Client: Two sequences frame the discussion. The target is a muconolactone isomerase domain-containing protein from bacteria: MILLGISKYPMQSAKEVAKRVMEIPRLPDNIKGKGNYAYTTKEGSVGLVIYEFDSSKADEAIEQINGAYWRFYDVPGLSYELIHCSKARDAAKRFLELS
The binder is a 94-residue minibinder, and this is the starting design: SEKEELIELIRALAKKFIKIMAKLLGLSKKEEKKLEKKLKNAKTPKELIKAVNAIIKALGKAVKASKDNPEAEFWYDGYSFYFTILLARLKAMQ

Predicted starting complex, target first:
């Protein structure tokens, strides 16, 4: 199962984000970090993280990942989303089955 | 000061980066201490920027050499981004 973590914050919050990042523990053994990407715009920084975990333990994994993002809840201007995703091949296969 | 505060943040982040990466890559205590010494020996802001960039480069080579170590790659990518932001700010204060 794939979960995307998207975070956005203004550049004036970058130092506080860096301080909070040092408090994030390593990922639990049941969660794999598959990608860690970032970019900067005029509006601020955007982080994109890809997590993978066993679907049979999805509730636990989602709770742990959300707990990591909750560490940033009071950083000025920061927002985040957690998005469930399928591999494109699997999404396309389901679409063909429905059509 | 704002500059001194930024310098201390960069040092703390670099210490944490070395610890995490040494564990994930299985670096020896000697290798880890060598990286920590680069950080300790940096006395000026310019020396700190050079030391941190050298640490990033050394750990990046170790990540590539480890081949199939996706956890090390994940954390290397994450920490490298924050150094890009913070070092650019420190350089702009020179």
């Amino acid at each position: 199962m794939i979960l995307l973590g998207i975070s956005k914050y203004p550049m004036q919050s970058a130092k506080e984000v860096a301080k909070r990042v040092m408090e994030i523990p390593r990922l639990p053994d049941n969660i794999k970090g598959k990608g860690n990407y970032a970019y900067t715009t005029k509006e601020g920084s955007v982080g994109l993280v890809i997590y993978e975990f066993d679907s049979s333990k999805a509730d636990e994994a989602i709770e742990q990942i959300n707990g990591a993002y909750w560490r940033f809840y009071d950083v000025p201007g920061l927002s985040y989303e957690l998005i469930h995703c399928s591999k494109a091949r699997d999404a396309a296969k389901r679409f063909l089955e429905l059509s | 000061s704002e500059k001194e505060e930024l310098i201390e943040l960069i040092r703390a982040l670099a210490k944490k980066f070395i610890k995490i990466m040494a564990k994930l890559l299985g670096l020896s205590k000697k290798e880890e201490k060598k990286l920590e010494k680069k950080l300790k020996n940096a006395k000026t802001p310019k020396e700190l920027i050079k030391a941190v960039n050298a640490i990033i480069k050394a750990l990046g080579k170790a990540v590539k050499a480890s081949k199939d170590n996706p956890e090390a790659e994940f954390w290397y990518d994450g920490y490298s981004f924050y150094f890009t932001i913070l070092l650019a700010r420190l350089k702009a204060m020179q």
Which part of the target does it face?

Consultant: One helix of the target, from Met11 to Met22, offers Met11, Ala14, Val17, Ala18, Val21 and Met22, with Lys15 and Lys19 among them. Beside it lie the loop Pro25-Arg26-Leu27 and strand residues including Gly33, Lys34, Gly35, Asn36, Ala38, Thr40, Ser45 and Val49. The site is therefore greasy in places and positively charged in others. The binder meets it with helices 1 and 4. Structures and binding effects alike are computed here; plausible as they look, none is a measurement.

Client: The first design combines Glu2 to Asp, Ala12 to Met and Phe74 to Ile. What do the old residues do?

Consultant: On helix 1, Glu2 only grazes target Lys15, while Ala12 rests against Met22. On helix 4, Phe74 packs against Leu27, Gly33, Gly35, Asn36 and Val49, and its backbone hydrogen-bonds to Asn36. The combination is predicted to be strongly deleterious, so the starting design stays the reference. The model settles on no reliable placement, leaving no new contacts to read. Losing the aromatic ring at 74 may matter, but three substitutions together cannot show it.

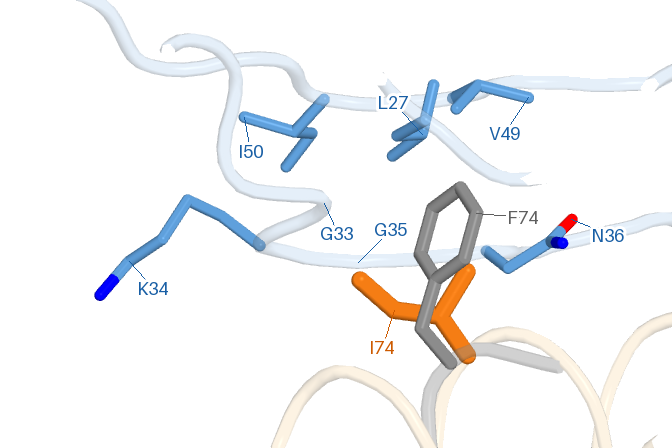
Phe74 to Ile, with the old side chain in gray, the new one in orange and target residues, including Leu27, Asn36 and Val49, in blue; the variant is laid onto the earlier design's pose. Each close-up shows one of several predicted models, with close polar atoms joined by dashes; the text goes by what most predictions agree on, which may be fewer bonds.

Client: Next is a single substitution on helix 1, Leu13 to Phe. Leu13 touches only target Met22.

Consultant: This one is predicted to be beneficial, and it becomes the reference. Phe13 reaches Ala18 and Val21 as well as Met22. The likely reason is size: a larger nonpolar side chain covers more of a nonpolar patch.

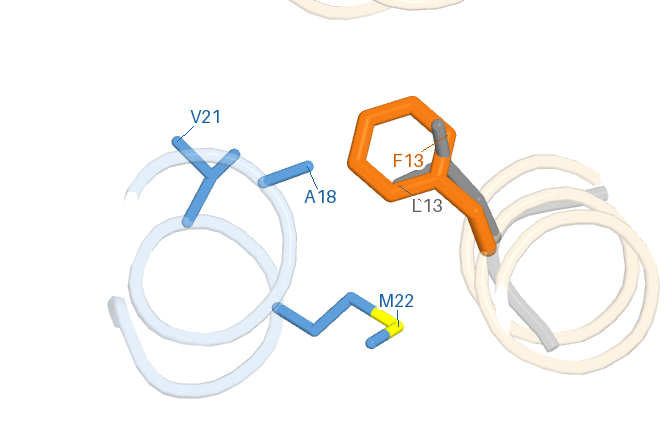
Leu13 to Phe, beside target Ala18, Val21 and Met22.

Client: What if Phe13 goes back to Leu while Phe74 becomes Ile?

Consultant: Phe13 covers Ala18, Val21 and Met22; Phe74 holds its pocket around Leu27, Gly35 and Val49. The modelled interface deteriorates severely, again without a trustworthy pose, and the reference stands. This design is informative, because it equals the starting design plus Ile74. The starting design, also with Leu13, has a confident interface, so Ile74 appears to cause the collapse. Ile is nonpolar too, but it lacks the flat aromatic ring.

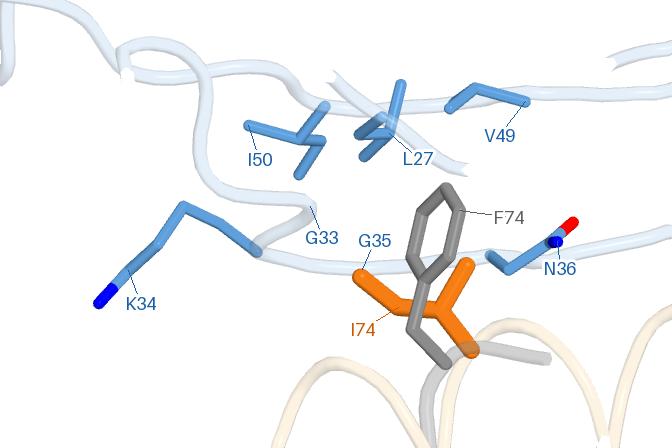
Phe74 to Ile, near target Leu27, Gly35, Asn36 and Val49, with the variant laid onto the earlier design's pose.

Client: Consider Pro70 to Glu with Trp75 to Tyr, both on helix 4. Pro70 has only slight contact with target Gly33, and Trp75 packs on Pro25 and Arg26.

Consultant: The pair is predicted to bind better and is the new reference. Glu70 forms a salt bridge with target Lys34, an understandable match of opposite charges. Tyr75 still packs on Arg26, and its side chain hydrogen-bonds to the backbone of Leu27. Either substitution could supply the gain; the pair doesn't separate them.

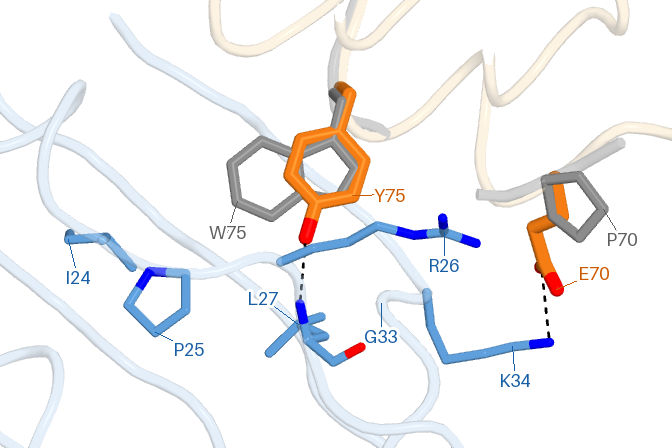
Pro70 to Glu and Trp75 to Tyr, near target Arg26, Leu27 and Lys34.

Client: Two more on helix 4: Phe74 to Leu and Tyr82 to Arg. Tyr82 currently packs on target Val17 and Val21.

Consultant: And Phe74 keeps its usual pocket and backbone hydrogen bond. Together the substitutions are predicted to be highly damaging, so they are not carried forward. No dependable pose emerges. Arg82 would put a positive charge against nonpolar valines, in a region that also holds lysines, and Leu74 lacks the ring. Their shares of the loss remain unknown.

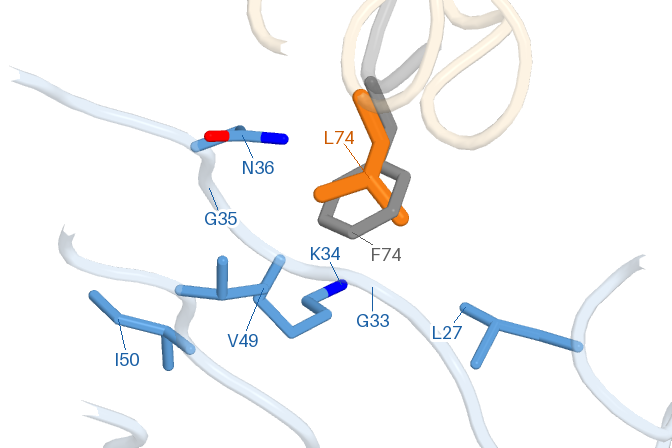
Phe74 to Leu, near target Leu27, Gly35, Asn36 and Val49.

Client: Now a triple: Leu24 to His, Phe74 to Asp and Tyr75 to Phe. Leu24, at the end of helix 1, packs on target Arg26.

Consultant: Phe74 fills its pocket, and Tyr75 contacts Arg26 and hydrogen-bonds to the Leu27 backbone. The triple is predicted to bind far worse, and the reference is unchanged. Once more the placement is unreliable. Asp74 would swap a large nonpolar ring for a small charged group, a plausible problem, though the other two changes may contribute.

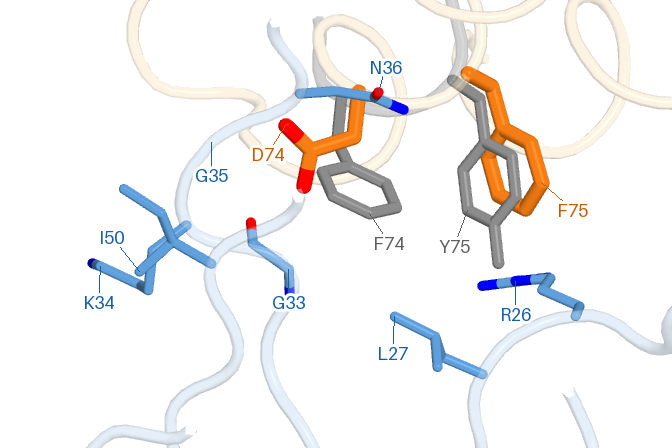
Phe74 to Asp and Tyr75 to Phe, near target Arg26, Leu27 and Asn36, with the variant laid onto the earlier design's pose.

Client: Another triple: Phe13 to His, Tyr82 to Phe and Leu86 to Ala. Before the change, Phe13 covers Ala18, Val21 and Met22, Tyr82 packs on Val17 and Val21, and Leu86 on Lys15 and Ala18.

Consultant: The modelled interface deteriorates greatly, and the reference holds. Here the new contacts are visible. His13 keeps Ala18 and Met22, with a hydrogen bond to the Ala18 backbone, but loses Val21. Phe82 touches only Ala18, and Ala86 has no steady contact. Binder Leu6, Leu9 and Ala12 also lose contacts, while Glu5 gains a salt bridge with Lys15. Less nonpolar coverage is the probable cause, shared in unknown proportions.

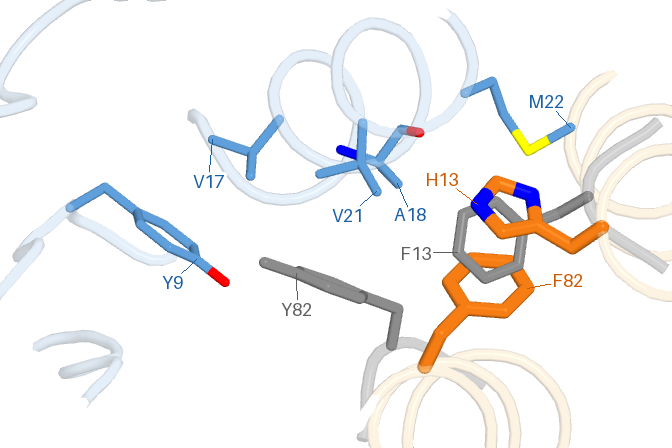
Phe13 to His and Tyr82 to Phe, near target Val17, Ala18, Val21 and Met22.

Client: Position 13 alone, then: Phe13 to Val, against the same Ala18, Val21 and Met22.

Consultant: Predicted to be deleterious, plainly though not drastically; Phe13 stays. Val13 reaches only Met22. It is nonpolar but smaller, which probably leaves part of the patch uncovered.

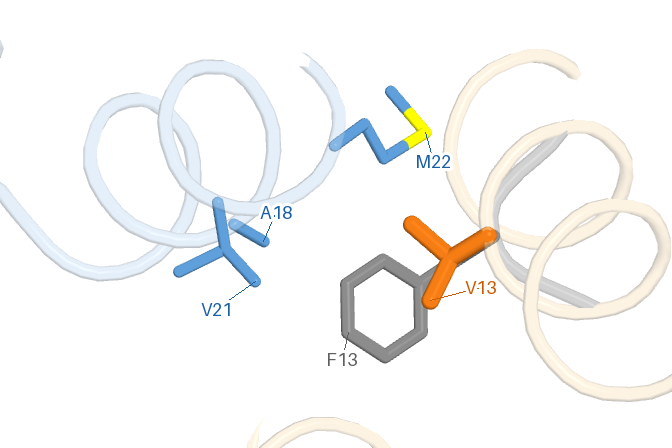
Phe13 to Val, beside target Ala18, Val21 and Met22.

Client: On helix 4, Tyr79 to Met and Leu86 to Tyr. Tyr79 barely meets target Val21; Leu86 packs on Lys15 and Ala18.

Consultant: This design is predicted to bind much worse, so both old residues remain. Met79 makes no steady contact. Tyr86 keeps Ala18 and hydrogen-bonds to its backbone, but gives up Lys15. Elsewhere, Leu6 loses Lys15, Phe13 loses Ala18 and Phe81 loses Ser45, while Leu9 gains Met22. A bulkier, more polar residue at 86 may disturb its neighbors, but the pair leaves that unproven.

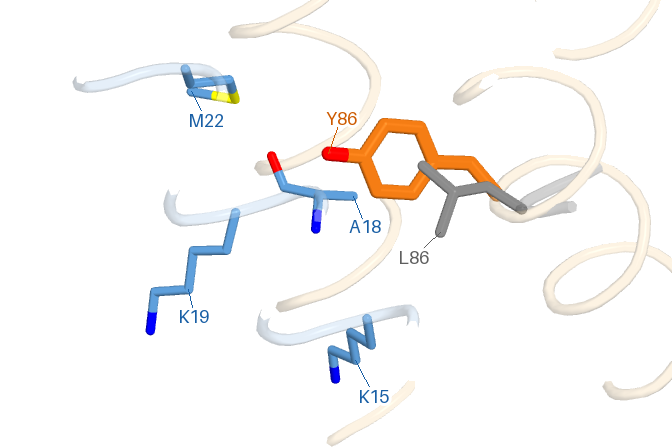
Leu86 to Tyr, near target Lys15, Ala18, Lys19 and Met22.

Client: Lys23 to Glu on helix 1 comes with Arg89 to Gln on helix 4. Lys23 sits close to target Arg26, like charge beside like, and the Arg89 side chain hydrogen-bonds to the Met11 backbone.

Consultant: The pair is predicted to be advantageous and becomes the reference. Glu23 forms a salt bridge with Arg26, so a probable repulsion turns into an attraction. Gln89 preserves the hydrogen bond to Met11 without the positive charge. Leu9 also picks up Ala18, and Phe81 picks up Thr40. The credit belongs to the pair.

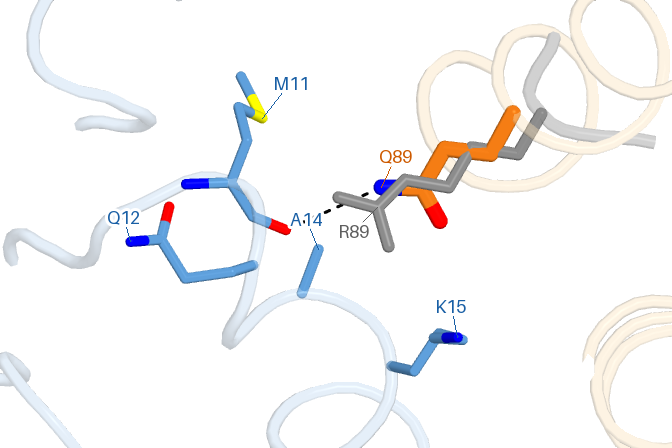
Arg89 to Gln, near target Met11, Gln12, Ala14 and Lys15.

Client: How about Leu9 to Glu, Phe74 to Ile and Tyr75 to Glu? Leu9 packs on Lys15, Ala18 and Lys19.

Consultant: Phe74 and Tyr75 keep their contacts around Leu27, Asn36 and Arg26 beforehand. The triple is predicted to be severely damaging, and the reference stays. The pose is unreliable, so the individual effects are hidden. Ile74 is the leading suspect, given its earlier behavior on the starting design.

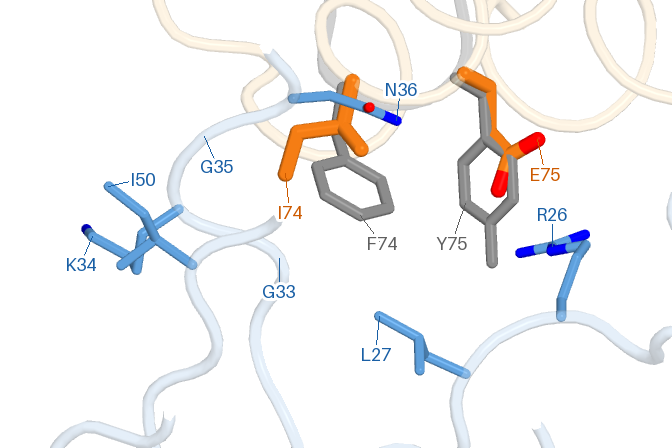
Phe74 to Ile and Tyr75 to Glu, near target Arg26, Leu27 and Asn36, with the variant laid onto the earlier design's pose.

Client: A single substitution on helix 4: Tyr82 to Ile, where Tyr82 packs on target Val17 and Val21.

Consultant: Predicted to be neutral, so Tyr82 is kept. Ile82 touches Ala18 and Val21 instead. Tyr79 gains Val21, while Leu86 loses Ala18. A nonpolar side chain plausibly suits this nonpolar surface about as well.

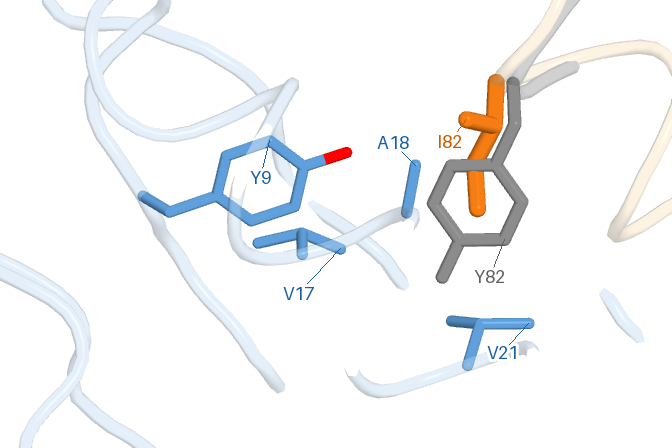
Tyr82 to Ile, near target Val17, Ala18 and Val21.

Client: Back on helix 1, Leu9 to Glu joins Phe13 to Trp. Leu9 touches Lys15, Ala18 and Lys19; Phe13 touches Ala18, Val21 and Met22.

Consultant: The pair is predicted to be tolerated, with no real change, and isn't adopted. Glu9 forms a salt bridge with target Lys19. Trp13 packs on Lys19, Met22 and target Glu23, and hydrogen-bonds to that Glu23. Some neighboring contacts appear and others vanish, so charge pairing may offset lost nonpolar packing.

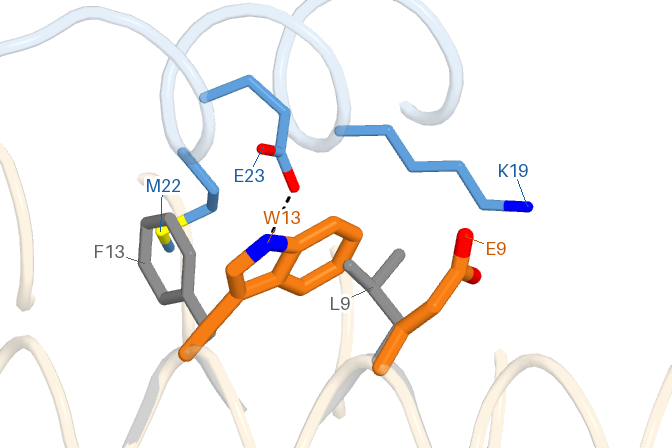
Leu9 to Glu and Phe13 to Trp, near target Lys19, Met22 and Glu23, with the old binder laid onto the new pose.

Client: Lys16 to Arg, also on helix 1? Lys16 packs on target Met22 and hydrogen-bonds to its backbone.

Consultant: Binding is predicted to stay about the same, and Lys16 remains. Arg16 still packs on Met22, but its hydrogen bond moves to the Ile24 backbone. Both side chains are long and positively charged, which fits the small effect.

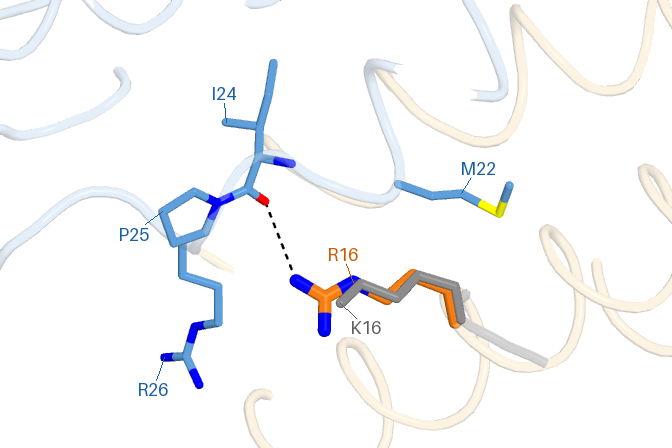
Lys16 to Arg, near target Met22, Ile24 and Arg26.

Client: A more scattered set: Val52 to Gly in helix 3, Lys67 to Pro in a loop and Phe81 to Asn in helix 4. The first two have no steady target contact; Phe81 packs on Ala38, Tyr39, Thr40 and Ser45.

Consultant: The modelled interface improves, and this design becomes the reference. Gly52 and Pro67 still make no steady contact, and Asn81 only skims Ala38, Thr40 and Ser45. Tyr79 gains Val21 and Tyr82 gains Tyr9, but Leu9 loses Ala18. These contacts don't clearly explain the gain, and no single substitution can claim it.

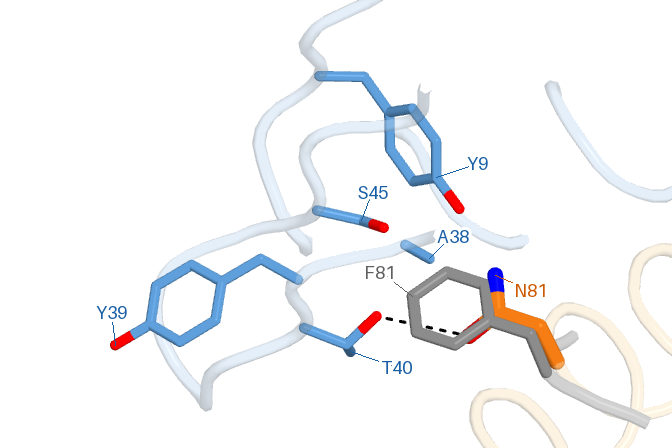
Phe81 to Asn, near target Ala38, Tyr39, Thr40 and Ser45.

Client: And Leu6 to Val on helix 1, where Leu6 packs on target Lys15?

Consultant: Predicted to be neutral; Leu6 is retained. Val6 still packs on Lys15, Glu5 gains a salt bridge with Lys19, and Ile20 gains Arg26. One modest nonpolar side chain replaces another, so a small effect is reasonable.

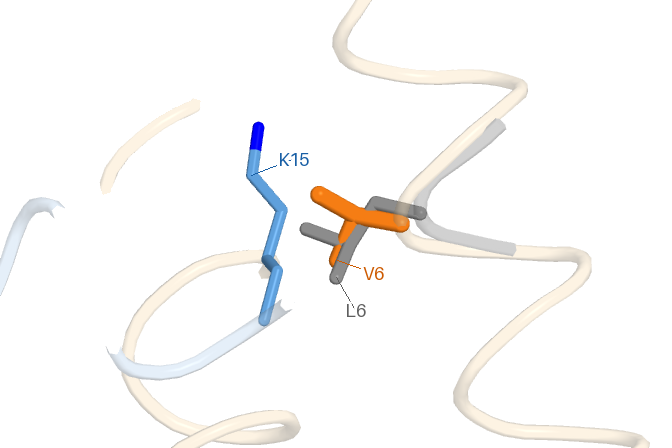
Leu6 to Val, beside target Lys15.

Client: Which design ends up best overall?

Consultant: The one carrying Gly52, Pro67 and Asn81, together with the earlier Phe13, Glu23, Glu70, Tyr75 and Gln89. It is predicted to bind far better than the starting design: SEKEELIELIRAFAKKFIKIMAELLGLSKKEEKKLEKKLKNAKTPKELIKAGNAIIKALGKAVKASPDNEEAEFYYDGYSNYFTILLAQLKAMQ

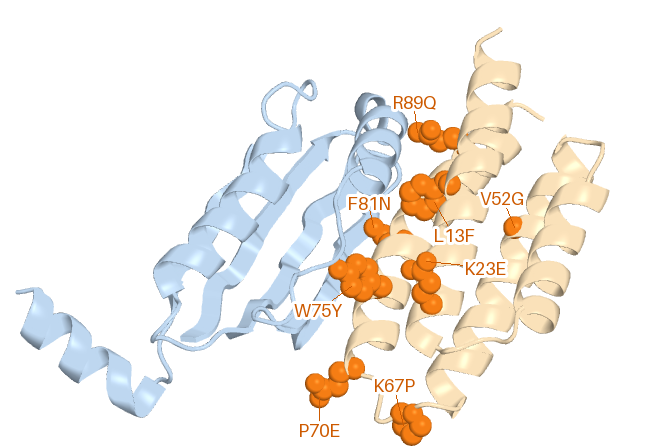
The whole final complex, with the target in pale blue, the binder in pale orange and the side chains that differ from the start as orange spheres.

Client: What does this target want from a binder?

Consultant: Above all, the predictions favor Phe at position 74, in the pocket formed by Leu27, Gly33, Gly35, Asn36 and Val49. All five designs that replace it, with Ile, Leu or Asp, fare far worse, and Ile74 on the starting design comes closest to isolating the cause.

Position 13 favors a large nonpolar side chain over Ala18, Val21 and Met22: Phe outranks both Leu and Val in direct comparisons. Trp is tolerated alongside Glu9, and His appears only in a failing triple. Position 82 accepts Tyr or Ile against the valines; Arg there is a doubtful choice, though never tested alone. Leu86 looks worth keeping, since Ala and Tyr both occur in much worse designs, again with other changes.

Around the rim, the predictions favor acidic residues facing the target's positive charges: Glu70 toward Lys34 and Glu23 toward Arg26. Tyr75 and Gln89 add hydrogen bonds to the target's backbone. All four arrive in pairs, so their separate values are uncertain. Positions 6 and 16 are forgiving of similar side chains, Val for Leu and Arg for Lys.

What to avoid, then, is shrinking or charging the aromatic anchor at 74, trimming the nonpolar cover at 13, and placing positive charge beside Arg26. The benefit of Gly52, Pro67 and Asn81 is best treated as a joint, unexplained prediction.